The target is the Knr4/Smi1-like domain-containing protein from Planctopirus hydrillae.

Target sequence: MLELGKIDGEGAIMKNSVEWLFPKPSPTDSTVDHLEALVGYKFPQSYKDVACNYNGAYPKPSECLLGRPQGMSFNNLIAISFPGDEFNGERICEIIKGLGGRLPKNVVPFAADPAGNYFCFDFNRLSGNSEPSIVFWDHEDEDPEQHDPWMAVTFICDSFERLIASLK

Starting binder sequence: PPPPKTPEEREEAREIVREFRQMLRKKMRYLQKLERRLKKAKNEKRRKDIASRMSAAILNMQDIISKLEERFPAEMAQ

Predicted complex (target, then binder):
């Protein structure tokens, strides 16, 4: 409780009220390293702290009101494969491969909504600490001719930490 | 056996179940859209993509329901 800003009125630590429910087993460091090598980027540490300790978990609260007037639902972190993992269709490597060229270059999905859309890191646009911005890919906004993958993408905010802090 | 929930813990459990039920309803609406699109789609690659998305959504819904029933059985019975 205290490590995440639960202090009795004191302002020294920011409150973070997100609870991560139903985590899967943690990935190995080797699996995370291979994933970073695959995508060609280091993920933000704030993301890895959550994704590795609460692999594939569901946040409470889950609604993001940034970037789009209708809002977005953060269903779950996309799980990273782990030792003994028997499931294989909905892991982050498979999602990346399955989307292929439907995402812009250097845009990497890390979380899903309930409707087949994804929160993604945009490594083309970095914040002041070299952290990727957060964008939302909506499959219903895709260019029907598949010429411009950016048509499906909306800017949300500047960092993973900002996104999580926005959940209501 | 674990101790009984306090009133505050019981209310938190109800809120969690309520939020996941809202998420499940969003997934159900998405599945209904995909079913309508599948009926209209003629391209086999598109049909396979729609079917794959439907399967993933169904599996995720089943996993959520199973986990809610395991952790919050009283609240799920409401």
């Amino acid at each position: 409780m205290l490590e995440l800003g639960k202090i009795d009125g004191e302002g020294a630590i920011m409150k973070n009220s997100v609870e991560w429910l139903f985590p899967k087993p943690s990935p190995t460091d080797s699996t995370v390293d291979h994933l970073e090598a695959l995508v060609g980027y280091k993920f933000p540490q704030s993301y890895k702290d959550v994704a590795c300790n609460y692999n594939g978990a569901y946040p409470k609260p889950s609604e993001c009101l940034l970037g789009r007037p209708q809002g977005m639902s953060f269903n779950n972190l996309i799980a990273i494969s782990f030792p003994g993992d028997e499931f294989n269709g909905e892991r982050i490597c498979e999602i990346i491969k399955g989307l292929g060229g439907r995402l812009p270059k250097n845009v990497v999905p890390f979380a899903a909504d309930p409707a087949g859309n994804y929160f993604c890191f945009d490594f083309n646009r970095l914040s002041g600490n070299s952290e990727p911005s957060i964008v939302f890919w909506d499959h219903e906004d895709e260019d029907p001719e598949q010429h411009d993958p950016w048509m499906a993408v909306t800017f949300i905010c500047d960092s993973f930490e900002r996104l999580i802090a926005s959940l209501k | 056996p674990p101790p009984p929930k306090t009133p505050e813990e019981r209310e938190e459990a109800r809120e969690i179940v309520r939020e996941f039920r809202q998420m499940l309803r969003k997934k159900m609406r998405y599945l209904q859209k995909l079913e309508r699109r599948l009926k209209k789609a003629k391209n086999e690659k598109r049909r396979k993509d729609i079917a794959s998305r439907m399967s993933a959504a169904i599996l995720n819904m089943q996993d959520i329901i199973s986990k809610l029933e395991e952790r919050f059985p009283a609240e799920m019975a409401q």

However plausible they seem, the structures and binding effects described here were computed rather than measured.

## Variant 1: position 37

Arg37→Lys, in the binder's first helix, was predicted to leave binding essentially unchanged from the starting design. The arginine had formed a hydrogen bond to target His139 and a salt bridge with target Glu140. Lysine kept the positive charge and the salt bridge, which suggested that the hydrogen bond was dispensable. The starting design remained the current lead.

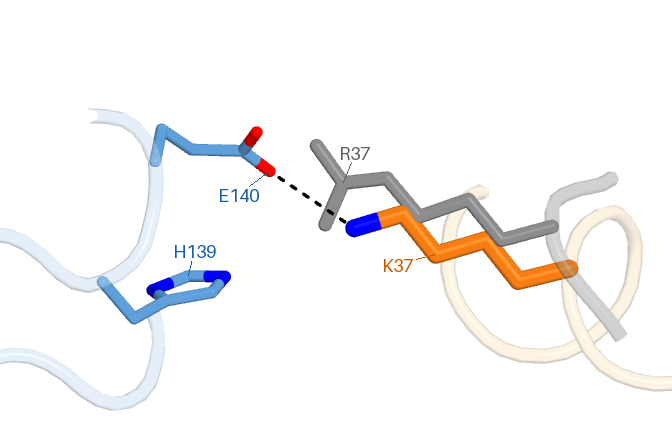
Arg37→Lys is shown with the old side chain in gray, the new one in orange, and target His139 and Glu140 in blue. Dashes in these pictures mark polar contacts in a single prediction; the text goes by what most predictions agree on, which may be fewer bonds.

## Variant 2: positions 26, 37 and 59

Together, Lys26→Phe, Arg37→Val and Leu59→Ile were predicted to impair binding. Phenylalanine still lay against target Pro114 but could not reproduce the lysine's salt bridge with target Glu63 or its hydrogen bond to Ser73. Val37 made no lasting contact, and in the second helix Ile59 met target Asn88 instead of Phe87. The lost polar interactions probably outweighed a new salt bridge between binder Asp63 and target Lys24, though no single substitution could be blamed.

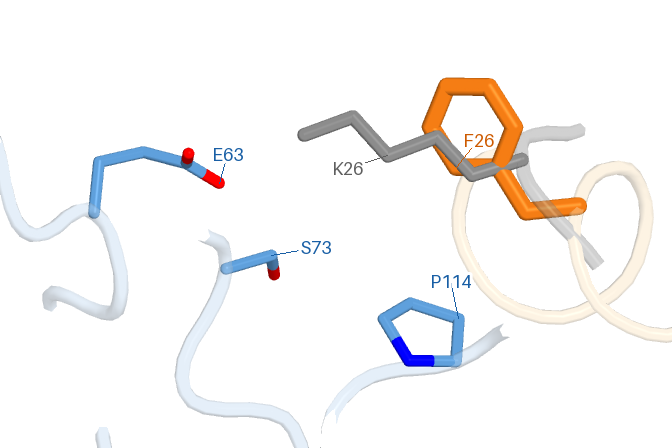
Lys26→Phe is shown beside target Glu63, Ser73 and Pro114.

## Variant 3: positions 16, 20 and 33

The combination of Ile16→Leu, Phe20→Ala and Lys33→Glu came out far behind in the prediction. In the lead's first helix, Ile16 rested against target Leu21 and Lys60, Phe20 covered target Leu21, Phe22 and Tyr58, and Lys33 paired with target Glu140. The variant could not be placed reliably on the target, so its contacts were unknown. Removing a ring from a hydrophobic patch and reversing a charge beside a glutamate were both plausible causes.

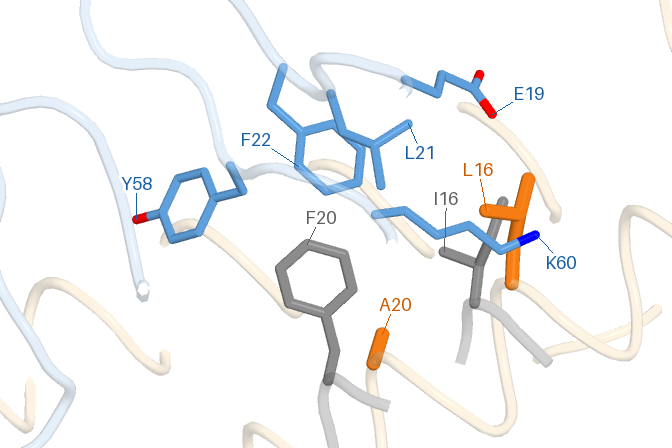
Ile16→Leu and Phe20→Ala appear with target Glu19, Leu21, Phe22, Tyr58 and Lys60.

## Variant 4: position 64

The predicted effect of Ile64→Val was neutral, and the substitution was not retained. Both branched side chains reached from the second helix to target Tyr58, so the extra carbon of isoleucine appeared to add little.

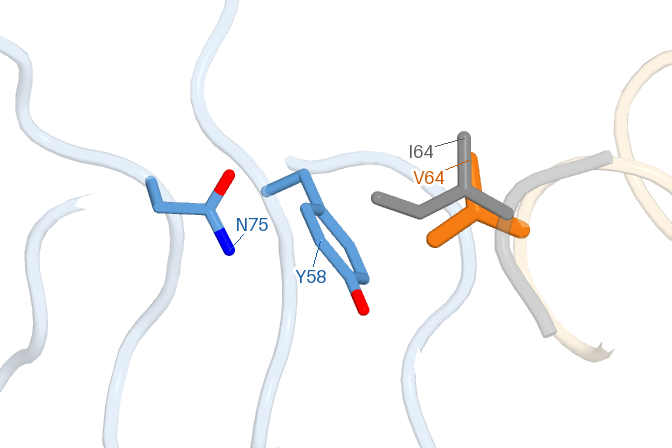
Ile64→Val is drawn with target Tyr58 and Asn75.

## Variant 5: position 60

With Asn60→Tyr, the design was expected to be a weaker binder. The asparagine, in the second helix, had hydrogen-bonded to target Tyr58, whereas the incoming tyrosine merely leaned against it. A compact polar group apparently suited this spot better than added aromatic surface.

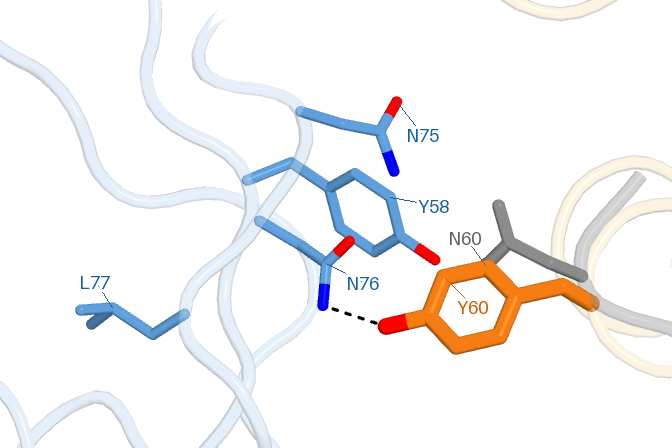
Asn60→Tyr is shown near target Tyr58, Asn75, Asn76 and Leu77.

## Variant 6: position 37

Arg37→Tyr came out level with the current lead in the prediction and was set aside. A hydrogen bond to target Glu140 replaced the arginine's salt bridge, and the bond to target His139 disappeared. Taken with the lysine variant, this implied that a polar link to Glu140 was sufficient here, with or without a charge.

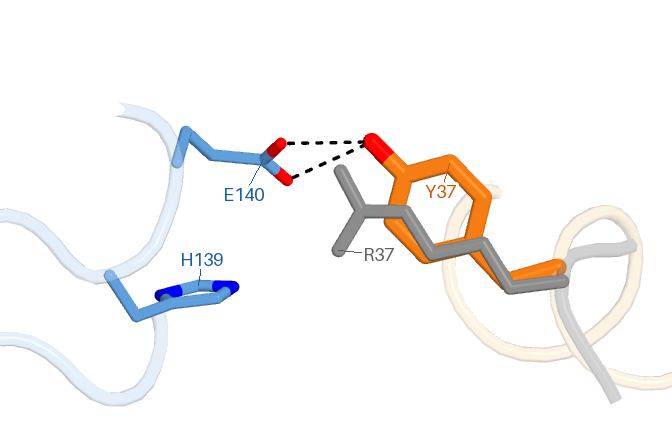
Arg37→Tyr appears beside target His139 and Glu140.

## Variant 7: positions 19, 49 and 68

For the binder substitutions Glu19→Asp, Asp49→Val and Leu68→Met, the joint predicted effect was negative. Glutamate had lain along target Lys60, which the shorter aspartate only grazed. Valine gave up a salt bridge with target Arg102 and found no other partner, while methionine preserved the contact with target Phe22. The cost could have come from the diminished contacts or from a different fit of the flexible methionine.

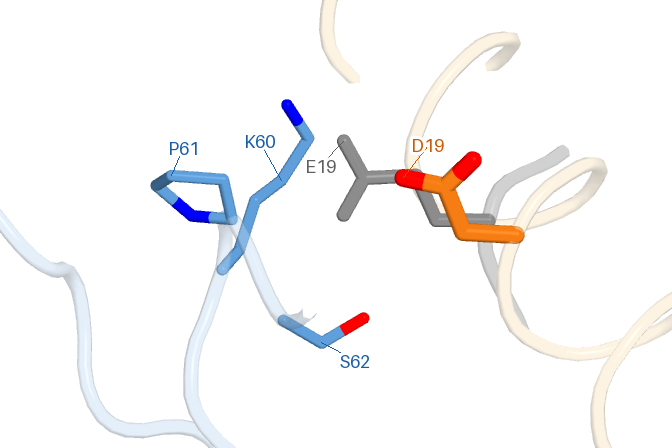
Binder Glu19→Asp is shown with target Lys60, Pro61 and Ser62.

## Variant 8: position 59

Leu59→Phe was predicted neither to improve nor to impair binding, so the starting design stayed in the lead. Leucine had rested on target Phe87, but the new ring only brushed target Asn88. That the Phe87 contact could go without penalty suggested a peripheral role for this position.

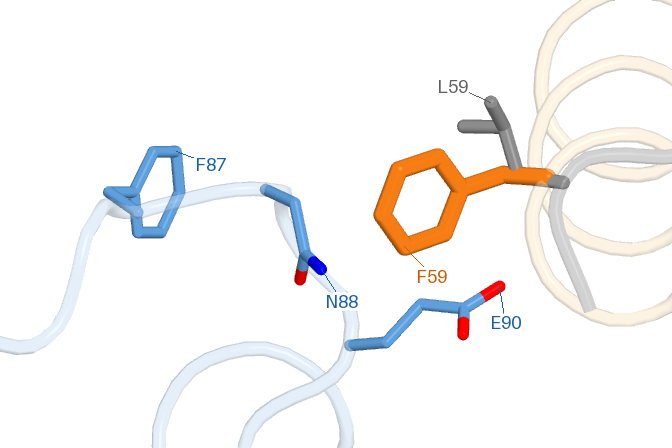
Leu59→Phe is drawn near target Phe87, Asn88 and Glu90.

## Variant 9: position 67

Lys67→His was predicted to improve binding, and this variant became the current lead. The lysine, in the second helix, had touched target Phe22 while holding its positive charge close to target Lys24. Histidine, usually uncharged, kept the Phe22 contact without that repulsion. Binder Asp63, a helical turn away, also gained a salt bridge with Lys24 and a hydrogen bond to target Tyr58. The benefit probably came from exchanging an unfavorable charge pairing for a favorable one.

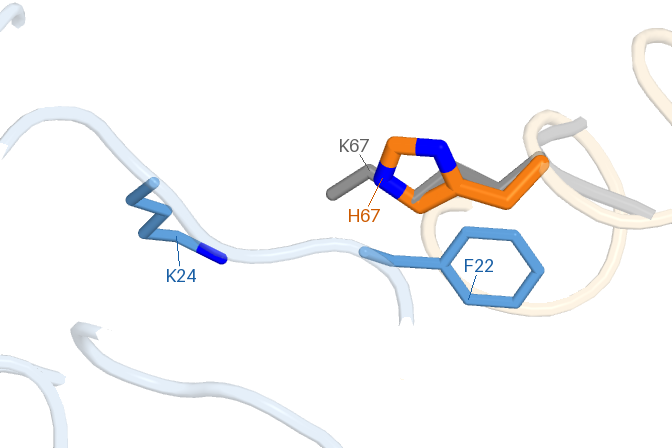
Lys67→His is shown beside target Phe22 and Lys24.

## Variant 10: positions 20, 63 and 64

Introduced into the new lead, Phe20→Leu, Asp63→Gly and Ile64→Arg were predicted to impair binding severely. Leu20 reached target Phe22 but no longer Leu21 or Tyr58. Glycine, a poor helix former, erased the links to target Lys24 and Tyr58. Arg64 stayed against Tyr58 and added hydrogen bonds to target Asn75, including its backbone, yet binder Asp49, Ala56 and Asn60 lost their interactions with target Arg102, Glu90 and Tyr58, respectively. The new bonds evidently could not offset such widespread disruption.

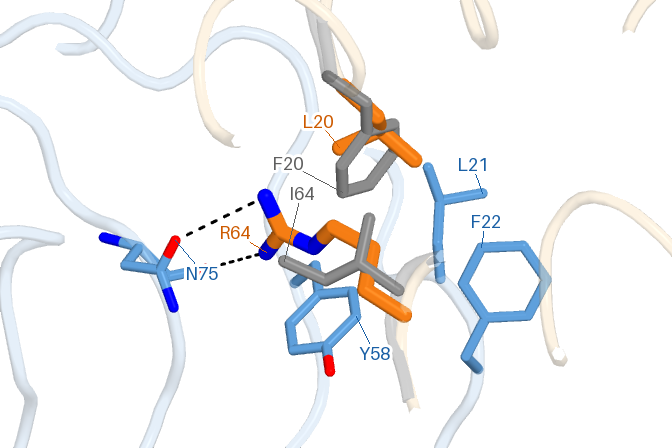
Phe20→Leu and Ile64→Arg appear with target Leu21, Phe22, Tyr58 and Asn75.

## Variant 11: position 30

Tyr30→Trp fell behind the current lead in the prediction. From the first helix, tyrosine had lain across target Ala115, Gly116 and His139. Tryptophan lost the Gly116 contact, perhaps because its larger ring system fitted this loop less closely. The salt bridge between binder Asp49 and target Arg102 also vanished, though it need not have caused the decline.

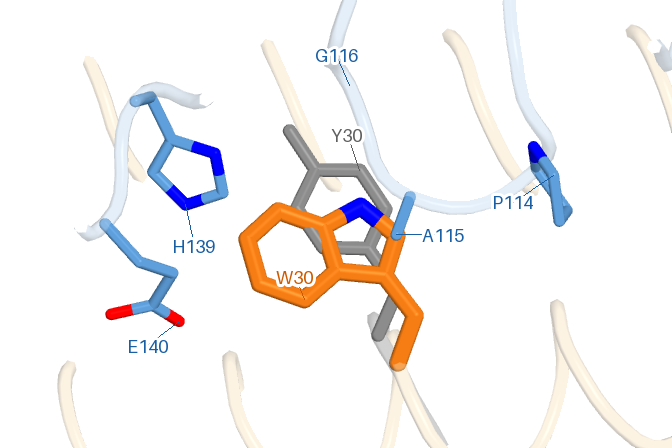
Tyr30→Trp is shown with target Pro114, Ala115, Gly116, His139 and Glu140.

## Variant 12: positions 30, 37 and 67

A variant carrying Tyr30→Thr, Arg37→Tyr and His67→Val was expected to be a much weaker binder. No dependable bound arrangement emerged. The substitutions removed the rings that had faced the target's Ala115 loop and Phe22, along with the arginine that bridged target His139 and Glu140. Since Arg37→Tyr alone had been tolerated in the starting design, suspicion fell on the smaller side chains at 30 and 67, or on the combination.

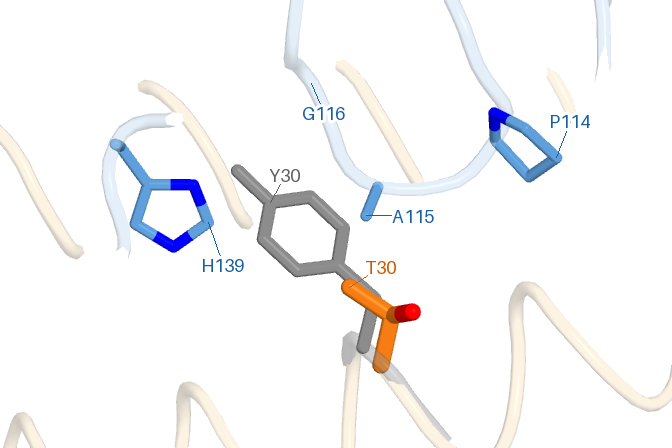
Tyr30→Thr is drawn beside target Pro114, Ala115, Gly116 and His139.

## Variant 13: position 23

Met23→Ile had no appreciable predicted effect and was not carried forward. Methionine had extended from the first helix to target Ser73, Asn75 and Pro114, whereas isoleucine reached only Pro114. Binder Asp49 again lost its salt bridge with target Arg102. Its loss in a neutral variant made that bridge a doubtful explanation for the earlier declines.

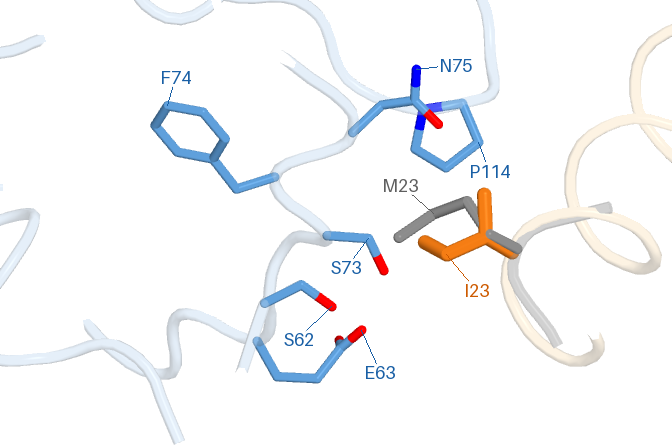
Met23→Ile appears among target residues including Ser73, Asn75 and Pro114.

## Variant 14: positions 63, 64 and 71

The predicted effect of Asp63→Glu, Ile64→Phe and Arg71→Lys was negative. Binder Glu63 kept the salt bridge with target Lys24 but not the hydrogen bond to Tyr58, while Phe64 and Lys71 maintained contact with target Tyr58 and Phe22, respectively.

Elsewhere, binder Glu19 gained polar links to target Lys60 and the Ser62 backbone, and binder Lys27 bonded to target Asn75. However, binder Ile16 parted from target Leu21, Phe20 from target Tyr58, and Asp49 from target Arg102. Extra bulk near Tyr58 may have shifted the first helix on the hydrophobic patch.

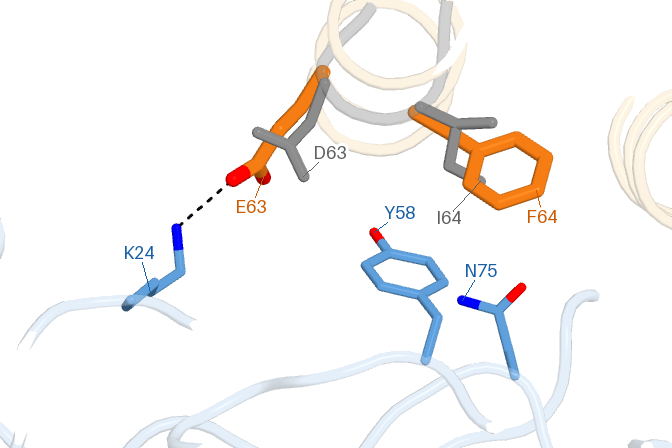
Binder Asp63→Glu and Ile64→Phe are shown with target Lys24, Tyr58 and Asn75.

## Variant 15: position 71

On its own, Arg71→Lys came out about even in the prediction, leaving the lead unchanged. Either long side chain could lie against target Phe22, and binder Tyr30 lost touch with target His139 at no evident cost. This pointed to positions 63 and 64 as the likelier source of the preceding decline.

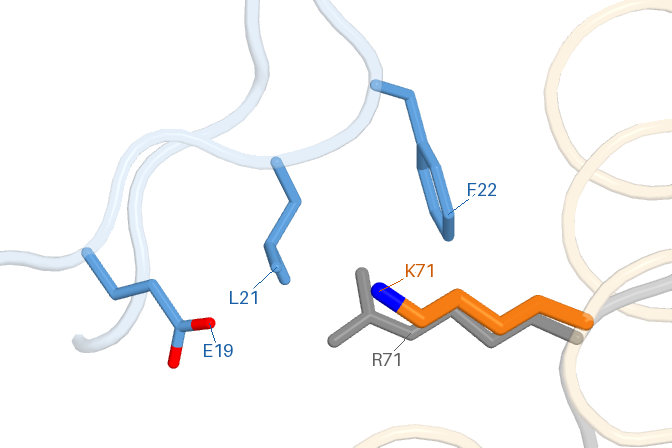
Arg71→Lys is drawn near target Glu19, Leu21 and Phe22.

## Variant 16: positions 15, 33 and 68

Glu15→Asp, Lys33→Arg and Leu68→Tyr together had a strongly negative predicted effect. Asp15 gave up an already marginal contact with target Lys60, Arg33 kept the salt bridge with target Glu140, and Tyr68 still met target Phe22. Binder Ile64 now touched Phe22 too, but binder Phe20 separated from it, and both Ile16 and Phe20 lost target Leu21. One reading was that the bulky tyrosine crowded the first helix away from this patch, although that substitution was never tested alone.

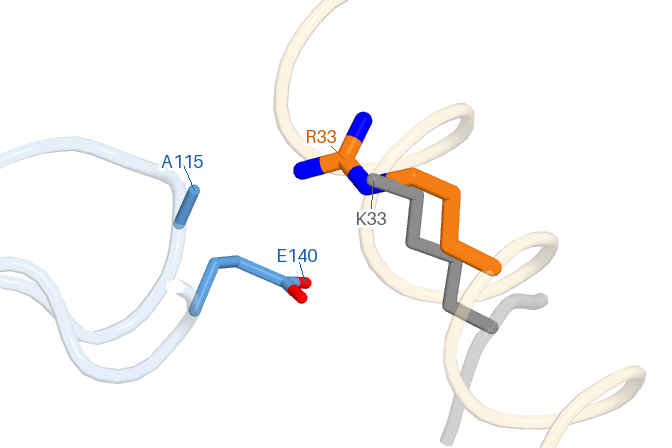
Lys33→Arg is shown beside target Ala115 and Glu140.

## Variant 17: positions 3, 19 and 27

With Pro3→Leu, Glu19→Met and Lys27→Leu, the design was expected to be a stronger binder, and it became the current lead. Position 3, in a loop, had no persistent target contact before or after. Met19 lay along target Lys60 and Leu27 against target Pro114, as their predecessors had, while binder Tyr30 lost its contact with target His139. The contacts therefore did not explain the gain. Nonpolar side chains may have better matched the lysine's hydrocarbon stem and the proline ring, but the individual contributions were unresolved.

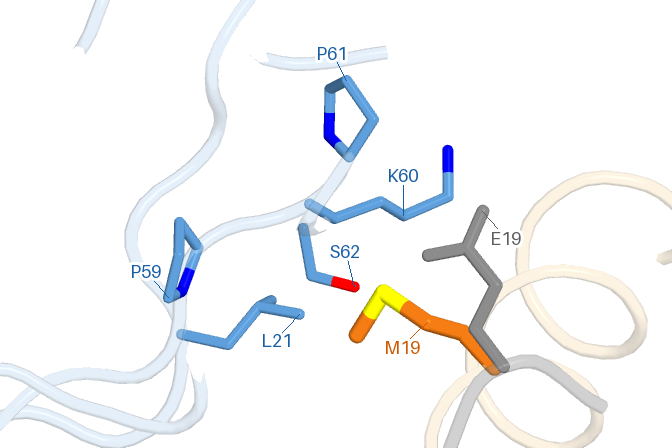
Binder Glu19→Met appears with target Leu21, Pro59, Lys60, Pro61 and Ser62.

## The resulting design

Variant 17 was the best design overall and was predicted to bind better than the start, with a confidently modelled interface. It carried Pro3→Leu, Glu19→Met, Lys27→Leu and Lys67→His.

Final binder sequence: PPLPKTPEEREEAREIVRMFRQMLRKLMRYLQKLERRLKKAKNEKRRKDIASRMSAAILNMQDIISHLEERFPAEMAQ

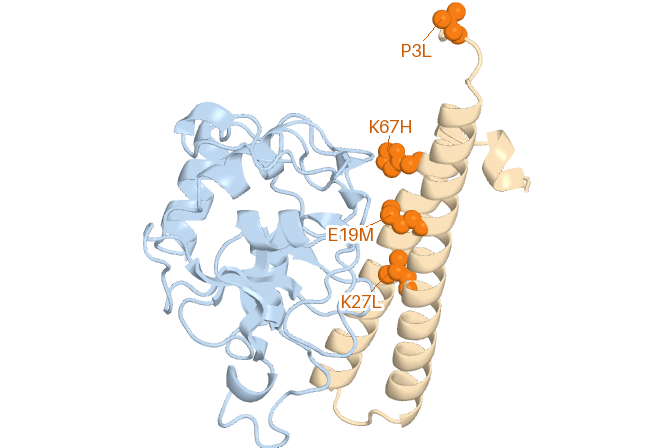
The whole final complex shows the target in pale blue and the binder in pale orange, with side chains that differ from the start as orange spheres.

## What the predictions favored

The predictions favored close coverage of target Leu21, Phe22 and Tyr58 by an aromatic binder Phe20 and moderately sized aliphatic residues at 16, 64 and 68. Variants that shrank residue 20 or put rings at 64 or 68 fell behind, always alongside other substitutions. Around this patch, the preferred binder residues were compact and polar: Asn60 toward target Tyr58, Asp63 toward target Lys24 and Tyr58, and His67 against target Phe22. Tyrosine at 60 and lysine at 67 were best avoided.

Along the target loop from Pro114 to Gly116, binder Tyr30 was favored over tryptophan. The best design also kept binder Lys26 paired with target Glu63 and binder Lys33 with target Glu140, while nonpolar residues at 19 and 27 were favored as part of a group. Binder position 37 accepted different hydrogen-bond donors, and positions 23, 59, 64 and 71 tolerated conservative substitutions without predicted gain.